The target is a bacterial STAS domain-containing protein: MPTIFCVLGKQGSTMSIDTLALGSEISIRNIQPLYQKLLELLHRVDELILDAGELHKVDTAGAQLLYLFALSCDKRGLKLSWQQAQPAFIAQLTRLGIRIPTLDSDFEKETLNEDNPRS

The starting binder is a nanobody, numbered sequentially along its chain: EVQLVESGGGLVQPGGSLTLSCAASGSISSFDRLAWYRQAPGKKRELVAGIREGGKTNYMDSVKGRFTISRDNAKNSVYLQMNSLRAEDTAVYYCAAFESDFSATDYWGQGTLVTVSS

Here is the predicted structure of the unmutated complex.
Amino acid sequence: MPTIFCVLGKQGSTMSIDTLALGSEISIRNIQPLYQKLLELLHRVDELILDAGELHKVDTAGAQLLYLFALSCDKRGLKLSWQQAQPAFIAQLTRLGIRIPTLDSDFEKETLNEDNPRS
Amino acid sequence: EVQLVESGGGLVQPGGSLTLSCAASGSISSFDRLAWYRQAPGKKRELVAGIREGGKTNYMDSVKGRFTISRDNAKNSVYLQMNSLRAEDTAVYYCAAFESDFSATDYWGQGTLVTVSS
């Protein structure tokens, strides 16, 4: 491999961005393929957009996976953002008591005290 | 279990340089990512620089061009070369290591203080 990588340690414009569509449901029956995909993306990309536009059903295992992944992204400096998160999905996370910091969207602003404690 | 120990912190004048070292008690070659974080008083801990298993690096914007992260797998060590230091770089610096499996335990050092003051 070229020694230029060491000289260019300034991390030029080689940025990897991807979007992952989450589908309509995340549950124990389909969680393993999602976990493997998230592992691959965590290793490969610098920024990930989770498209939750069709996501309407998530069980506890799915919610915990997404939470753990979001925490891992934050710790590792991977930019994680969400688009099109549906009210049904947000309501399921709230019912489960799971708060994903990267998903603190305008949907949660309309709840009088939801935004505190932040996290 | 791997333990991480930072060293090389100290008092330095603005414009000066320091090299931070992070020695691991075991192999670092299997970690997906090694990183330096810092935390200034009253602020959140923030990622300063990271280096992946394959050698790709990333830096926070304010340190790009001034700081360089590197790793030496043979010595189980991670380094942060800090040049052109500024008062805003004053913080406790932490070394961290992350396995490929993001459900696994992360490893953190105890920190080393860097003070940039005239």
């Amino acid at each position: 491999m070229p020694t230029i990588f060491c000289v260019l340690g300034k991390q030029g414009s080689t940025m990897s961005i991807d979007t992952l569509a989450l589908g309509s449901e995340i549950s124990i029956r389909n969680i393993q393929p999602l976990y493997q995909k998230l592992l691959e993306l965590l290793h490969r990309v610098d920024e990930l957009i989770l498209d939750a536009g069709e996501l309407h059903k998530v069980d506890t295992a799915g919610a915990q996976l997404l939470y753990l992944f979001a925490l891992s992204c934050d710790k590792r400096g991977l930019k994680l953002s969400w688009q099109q998160a549906q009210p049904a999905f947000i309501a399921q996370l709230t019912r489960l008591g799971i708060r994903i910091p990267t998903l603190d969207s305008d949907f949660e602003k309309e709840t009088l005290n939801e935004d505190n404690p932040r996290s | 279990e791997v333990q991480l120990v930072e060293s090389g912190g100290g008092l330095v004048q603005p414009g000066g340089s320091l090299t931070l070292s992070c020695a691991a008690s075991g192999s670092i070659s299997s970690f997906d990512r090694l990183a330096w974080y810092r935390q200034a008083p009253g602020k959140k801990r923030e990622l300063v620089a990271g280096i992946r298993e394959g050698g790709k690096t990333n830096y926070m914007d304010s340190v790009k061009g001034r700081f360089t992260i590197s790793r030496d797998n043979a010595k189980n060590s991670v380094y942060l070369q800090m040049n052109s230091l500024r008062a805003e770089d004053t913080a406790v610096y932490y070394c961290a290591a992350f396995e490929s499996d993001f459900s696994a335990t992360d490893y953190w050092g105890q920190g080393t203080l860097v003070t940039v003051s005239s």

The site is mostly helical. Target Tyr35, Leu38, Leu39, Leu42, Leu65, Leu68 and Phe69 form a hydrophobic patch that receives Phe102 from the binder's CDR3 loop. Nearby, target His43, Asp46, Lys75 and Arg76 offer polar and charged partners. All structures and binding effects here are computed, not measured. Each round makes substitutions in the reference, the best binder so far.

## Round 1

Problem: Binder Arg33 hydrogen-bonds to target Arg76's backbone, and binder Asp101 to target Tyr35. Is R33T+D101I predicted to bind less or more avidly than the start?

Solution: More avidly, so it becomes the reference. In a shifted pose, Thr33 hydrogen-bonds to target Arg76, and Ile101 lies against target Tyr35, Leu39, Leu68 and Phe69. Removing a charge beside this greasy patch may help.

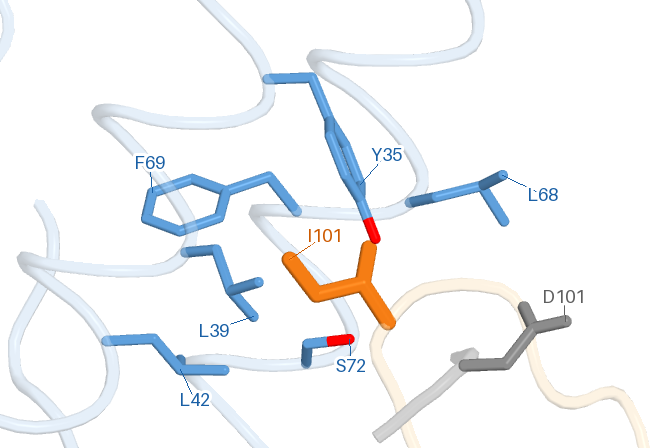
D101I, old side chain gray and new orange, with target Tyr35, Leu39, Leu68 and Phe69 in blue. The close-ups each come from a single predicted structure, whose polar contacts are dashed; the text counts only contacts that most of the models share.

## Round 2

Problem: Binder Thr33, Asn58 and Phe98 contact target Arg76, while binder Ile101 covers the patch. Characterise the predicted effect of T33V+N58R+F98L+I101T.

Solution: Strongly unfavourable. No reliable pose emerges, so contacts cannot explain the loss.

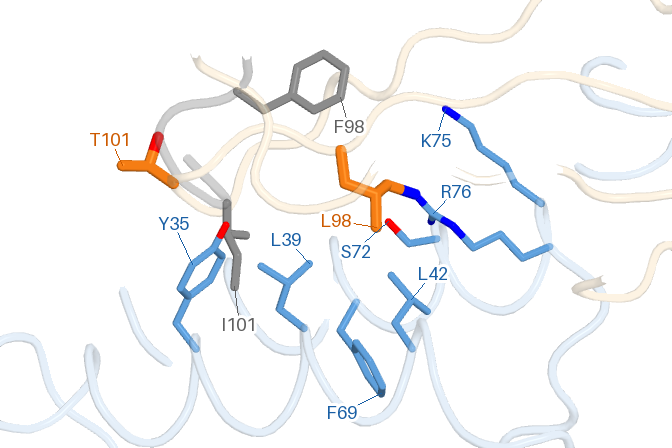
I101T+F98L with target Tyr35, Leu39, Lys75 and Arg76.

## Round 3

Problem: Binder Asp32 and Lys56 form salt bridges with target Arg76 and Asp46, respectively. Say whether D32E+K56R raises predicted binding.

Solution: It doesn't; it lowers it sharply. Both charges are preserved, yet the pose is uncertain and the cause unclear.

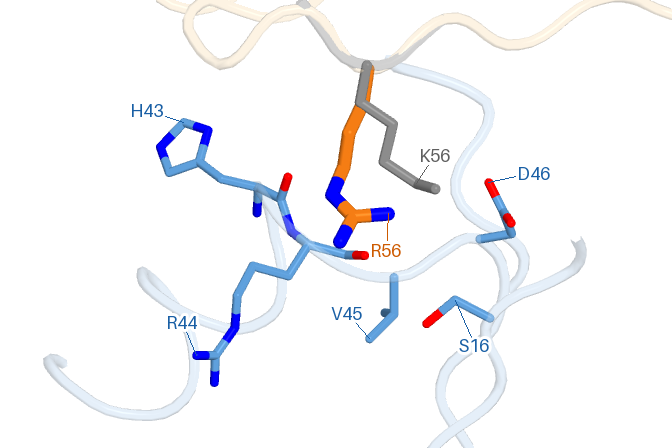
K56R, overlaid on the earlier pose, with target Arg44 and Asp46.

## Round 4

Problem: Binder Asp32, Arg52 and Asp106 pair with target Arg76, Asp46 and Lys75, and binder Phe102 touches the patch. Would D32G+R52G+F102I+D106T improve our hit?

Solution: No, a large predicted setback, without a trustworthy pose. Stripping away complementary charges and an aromatic ring together plausibly leaves too little grip.

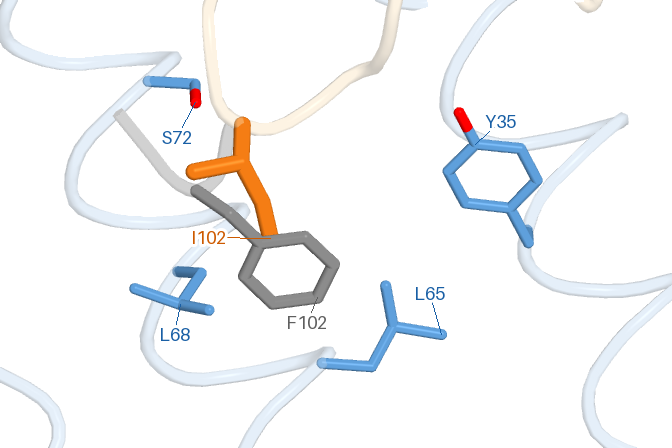
F102I with target Tyr35, Leu65 and Leu68.

## Round 5

Problem: Binder Asp32 and Lys56 pair with target Arg76 and Asp46. Binder Ile101 covers the patch, while Ser103 has no steady partner. Should D32E+K56R+I101N+S103P bind less or more avidly than the reference?

Solution: More avidly, by prediction, and all four substitutions carry forward. Glu32 and Arg56 keep the salt bridges, Asn101 only grazes the target, and Pro103 meets target Leu68. The backbones of binder Glu99, Ser100 and Phe102 gain hydrogen bonds to target Arg76, His43 and Tyr35, although binder Arg52 loses its salt bridge.

Since D32E+K56R alone fares badly, I101N, S103P or both make the difference. Proline restricts the backbone and may hold CDR3 in a suitable shape.

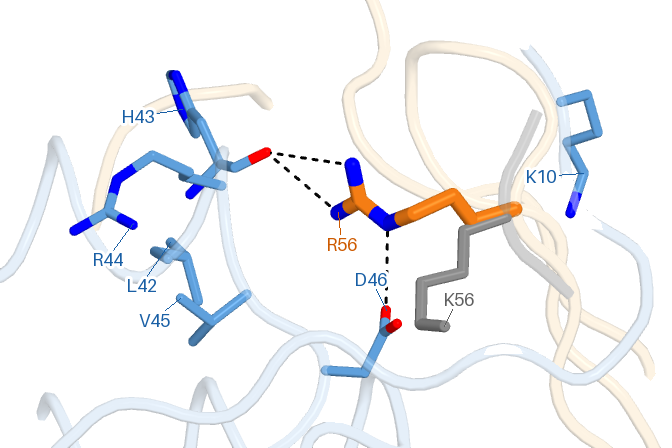
K56R, with the old binder overlaid on the new pose, beside target His43, Arg44 and Asp46.

## Round 6

Problem: Binder Arg52 bonds to target Leu42's backbone. Binder Glu53 and Ser100 adjoin target His43, and binder Phe98 rests on target Lys75 and Arg76. Characterise the predicted effect of R52M+E53Q+F98D+S100M.

Solution: Unfavourable: binding suffers greatly. With no dependable pose, losing the arginine's bond and the ring's packing is only a possible cause.

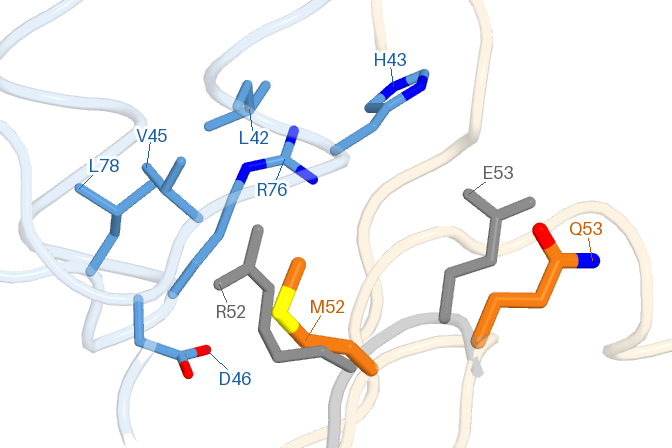
R52M+E53Q, overlaid on the earlier pose, with target Leu42 and His43.

## Round 7

Problem: Binder Glu32 pairs with target Arg76, and binder Ser100's backbone bonds to target His43. Say whether E32R+S100D raises modelled binding.

Solution: It doesn't; binding falls steeply. Asp100 keeps the backbone bond, but Arg32 loses the salt bridge. A positive charge near target Arg76 is probably unwelcome.

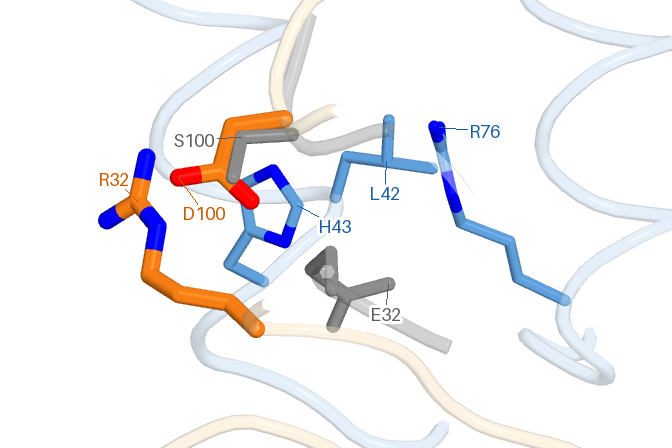
E32R+S100D with target His43 and Arg76.

## Round 8

Problem: Binder Arg52 bonds to target Leu42's backbone, and binder Glu99's backbone to target Arg76. Would R52S+E99D improve on the reference?

Solution: No, a predicted setback. Asp99 preserves its bond, whereas Ser52 has no lasting contact, probably because serine is too short to reach.

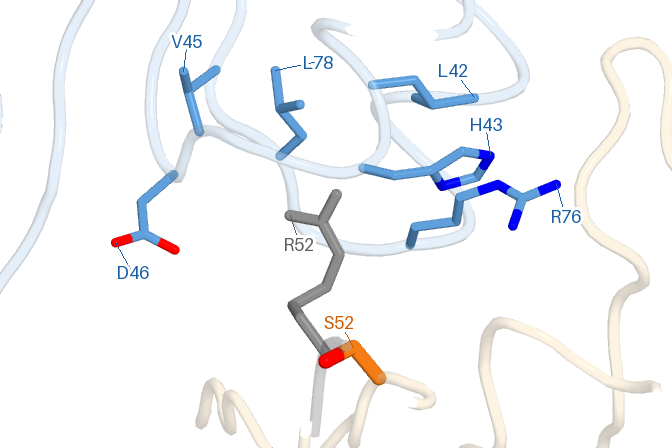
R52S with target Leu42, Val45 and Asp46.

## Round 9

Problem: Binder Asn101 skims the patch, and Phe102 spreads across it. Is N101D+F102L expected to bind less or more avidly?

Solution: Far less avidly. Asp101 remains peripheral, and Leu102 misses target Leu38, Leu65, Leu68 and Ser72. The smaller side chain likely underfills the patch, and the neighbouring charge may add a cost.

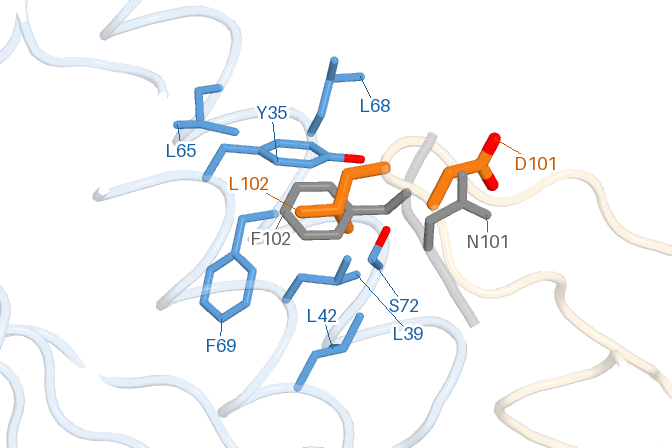
N101D+F102L with target Tyr35, Leu65, Leu68 and Phe69.

## Round 10

Problem: Binder Thr33 touches target Arg76, and binder Arg52 bonds to target Leu42. Characterise the effect of T33Y+R52Y.

Solution: Unfavourable: predicted binding suffers. Tyr33 bonds to target Arg76's backbone and Tyr52 leans on target His43, but Arg76 loses its salt bridge with binder Glu32 and its packing with binder Phe98. The bulky rings may disturb these neighbours.

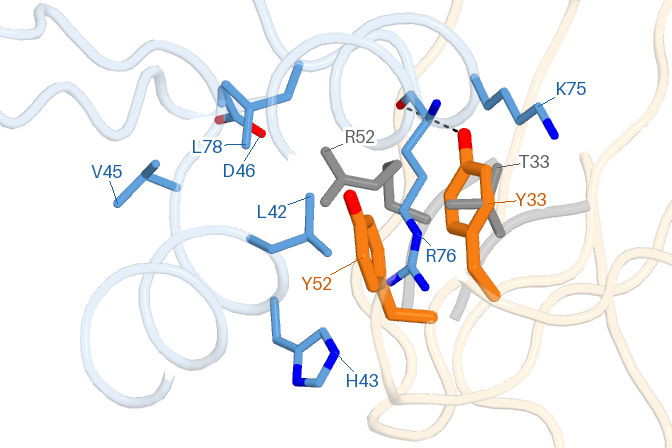
T33Y+R52Y with target His43 and Arg76.

## Round 11

Problem: Binder Glu32 contacts target His43 and Arg76, and binder Pro103 touches target Leu68. Say whether E32L+P103I raises computed binding.

Solution: It doesn't; it lowers it. Leu32 meets target Leu42 and His43, and Ile103 still reaches target Leu68. This packing apparently cannot replace Glu32's salt bridge, proline's rigidity, or both.

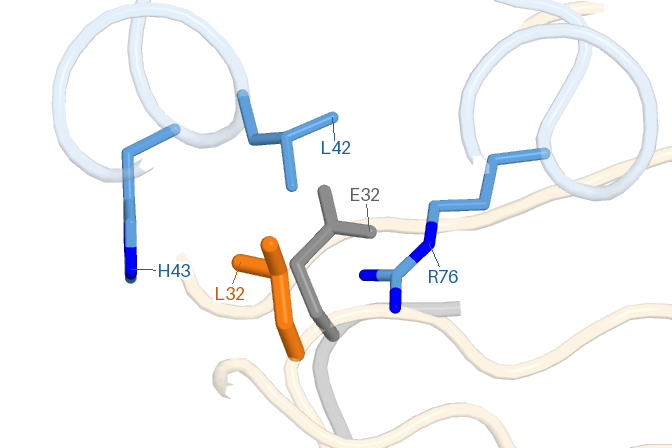
E32L with target Leu42, His43 and Arg76.

## Round 12

Problem: Binder Thr33 touches target Arg76, while binder Arg56 engages target His43, Arg44 and Asp46. Would switching to T33Y+R56E improve our hit?

Solution: No, a major predicted setback. The pose moves, Tyr33 again bonds to target Arg76, and Glu56 finds no stable partner. Repulsion from target Asp46 is a likely contributor.

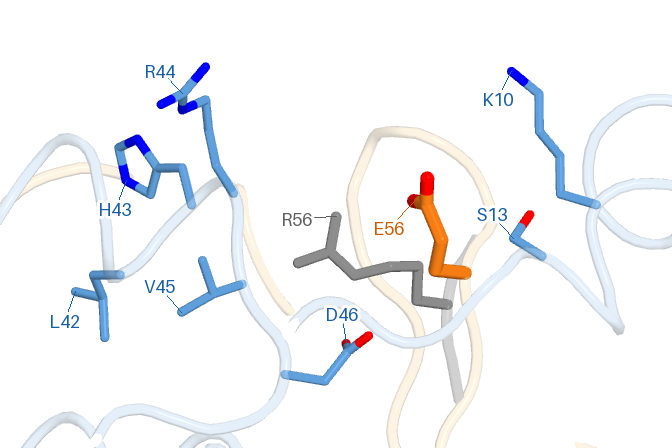
R56E with target His43, Arg44 and Asp46.

## Round 13

Problem: Binder Thr33 and Arg52 contact target Arg76 and Leu42, while binder Phe102 and Pro103 occupy the patch. Should T33L+R52Y+F102I+P103L bind less or more avidly?

Solution: Far less avidly, by prediction. The binder cannot be placed with confidence, so no particular contact can be blamed.

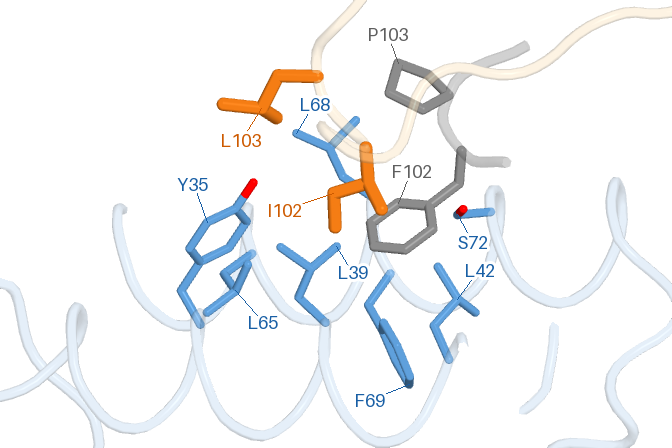
F102I+P103L with target Tyr35, Leu68 and Phe69.

## Round 14

Problem: Binder Glu32 and Arg56 pair with target Arg76 and Asp46. Binder Gly55 lacks steady contacts, and Phe98 rests on target Lys75 and Arg76. Characterise the predicted effect of E32D+G55E+R56K+F98L.

Solution: Very unfavourable. Asp32 and Lys56 keep the salt bridges, Leu98 keeps the same partners, and Glu55 stays unengaged. Binder Asn58 loses its bond to target Arg76, but the contacts hardly explain so large a drop.

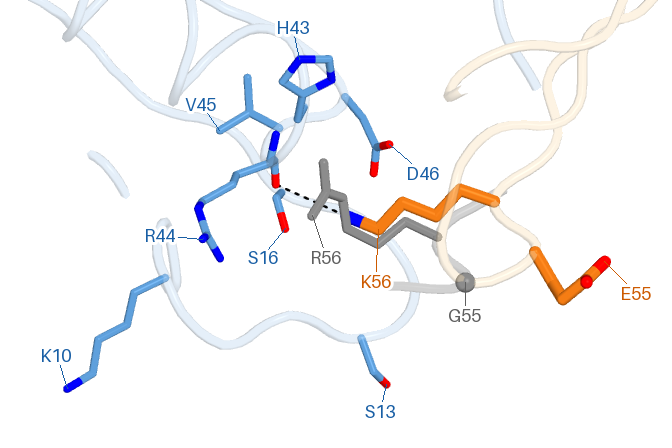
G55E+R56K with target Arg44 and Asp46.

## Round 15

Problem: Binder Gly54 in CDR2 and Ala104 in CDR3 make no sustained target contact. Say whether G54S+A104G raises predicted binding.

Solution: It does, and this becomes the reference. Neither new residue engages the target, though target Arg76 gains a hydrogen bond from binder Thr33 and loses one from binder Asn58. The benefit may come indirectly, through loop shape.

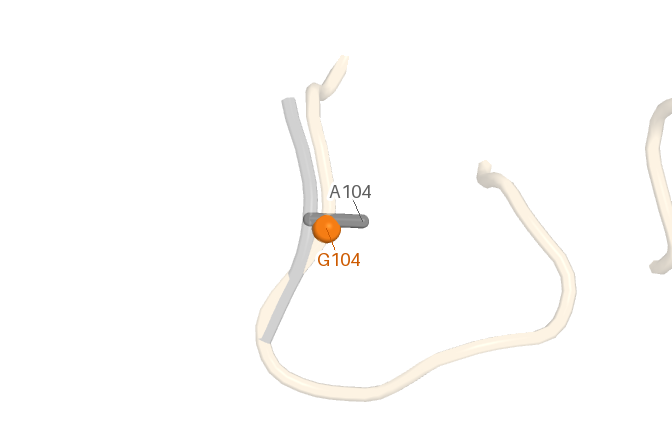
A104G, with no target residue near enough to draw.

## Round 16

Problem: Binder Thr33 and the backbone of Glu99 both hydrogen-bond to target Arg76. Would T33E+E99A improve on the reference?

Solution: No, a severe predicted setback. Ala99 keeps its backbone bond, but Glu33 merely rests against target Arg76, and binder Glu32 loses its salt bridge. The adjacent acids may interfere with each other.

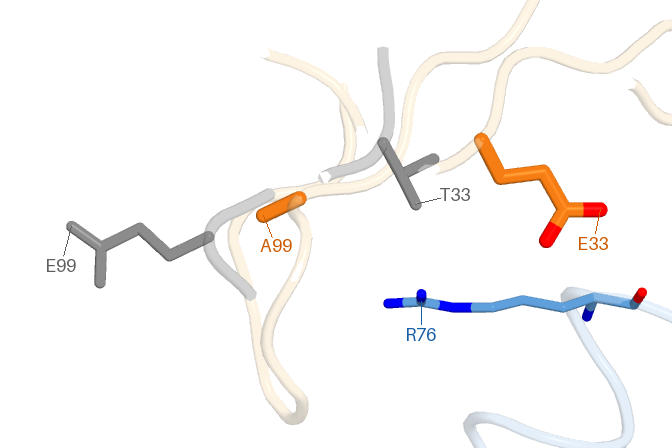
T33E+E99A with target Arg76.

## Round 17

Problem: Binder Thr33, Arg52 and Ser100 bond to target Arg76, Leu42 and His43, and binder Phe102 fills the patch. Is T33Q+R52Y+S100D+F102L predicted to bind less or more avidly?

Solution: Far less avidly. There is no credible pose to interpret, though R52Y, S100D and F102L each appear in earlier setbacks.

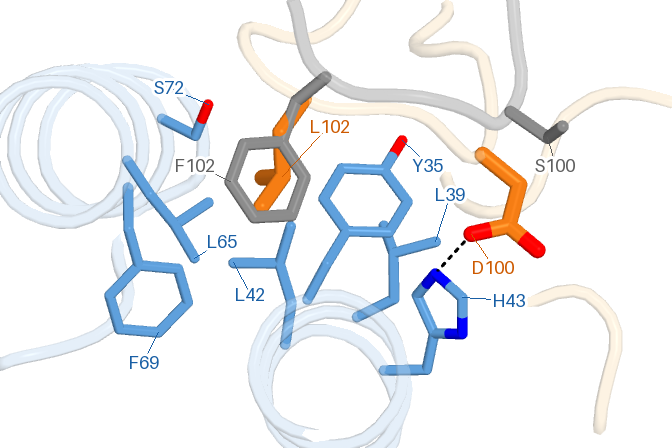
S100D+F102L with target Tyr35, His43 and Phe69.

## Round 18

Problem: Binder Asn101 brushes target Tyr35, Leu39 and Arg76, beside binder Phe102 in the patch. Characterise the effect of N101S+F102W.

Solution: Unfavourable: modelled binding suffers. Ser101 stays marginal, and Trp102 covers much of the patch but misses target Leu39. Binder Thr33 and Ser100 lose hydrogen bonds, perhaps because the larger ring sits differently.

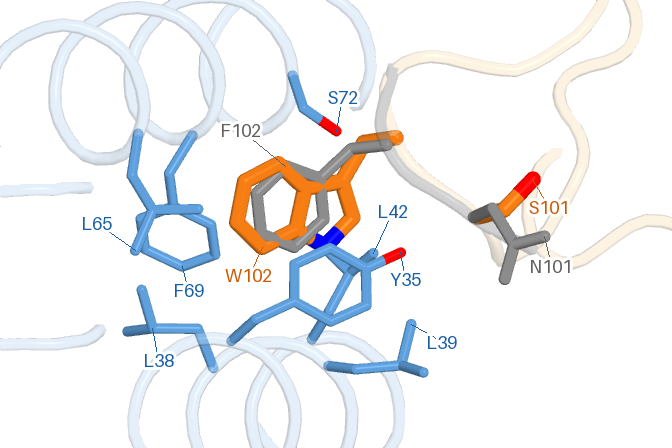
N101S+F102W with target Tyr35, Leu39 and Phe69.

## What the target wants

The best design comes from round 15 and carries D32E+R33T+G54S+K56R+D101N+S103P+A104G. It has a confidently modelled interface and is predicted to bind far better than the start.

Its sequence is: EVQLVESGGGLVQPGGSLTLSCAASGSISSFETLAWYRQAPGKKRELVAGIRESGRTNYMDSVKGRFTISRDNAKNSVYLQMNSLRAEDTAVYYCAAFESNFPGTDYWGQGTLVTVSS

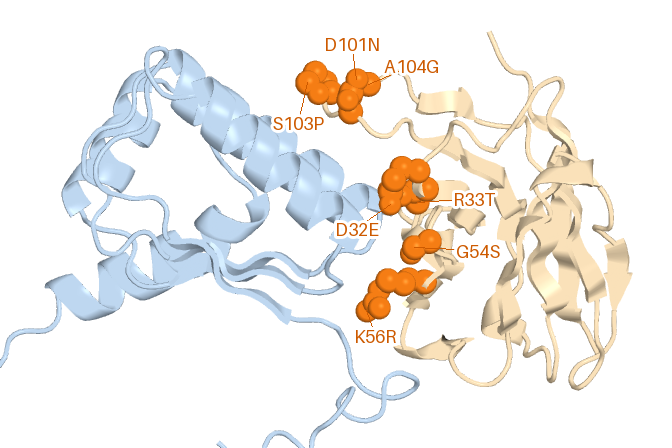
The final complex, target pale blue and binder pale orange, with side chains that differ from the start as orange spheres.

No substitution is tested alone, so preferences at single positions are inferences. The predictions favour phenylalanine at binder position 102 to fill the hydrophobic patch, with Pro103 against target Leu68 and a CDR3 backbone that bonds to target Tyr35, His43 and Arg76. Binder position 101 need not be hydrophobic.

Around the patch they favour complementary charges: binder Glu32 for target Arg76, binder Arg56 for target Asp46, and binder Asp106 for target Lys75. They also favour the binder's small, polar Thr33 and aromatic Phe98 against target Arg76, and its long Arg52 reaching the target backbone. Binder Ser54 and Gly104 help as a pair without steady contact.

The predictions argue against reversing the charge at binder position 32 or 56, enlarging Thr33, or replacing Arg52, Phe98 or Phe102. Even conservative substitutions depend on context, as D32E+K56R shows by faring badly alone and well alongside changes in CDR3.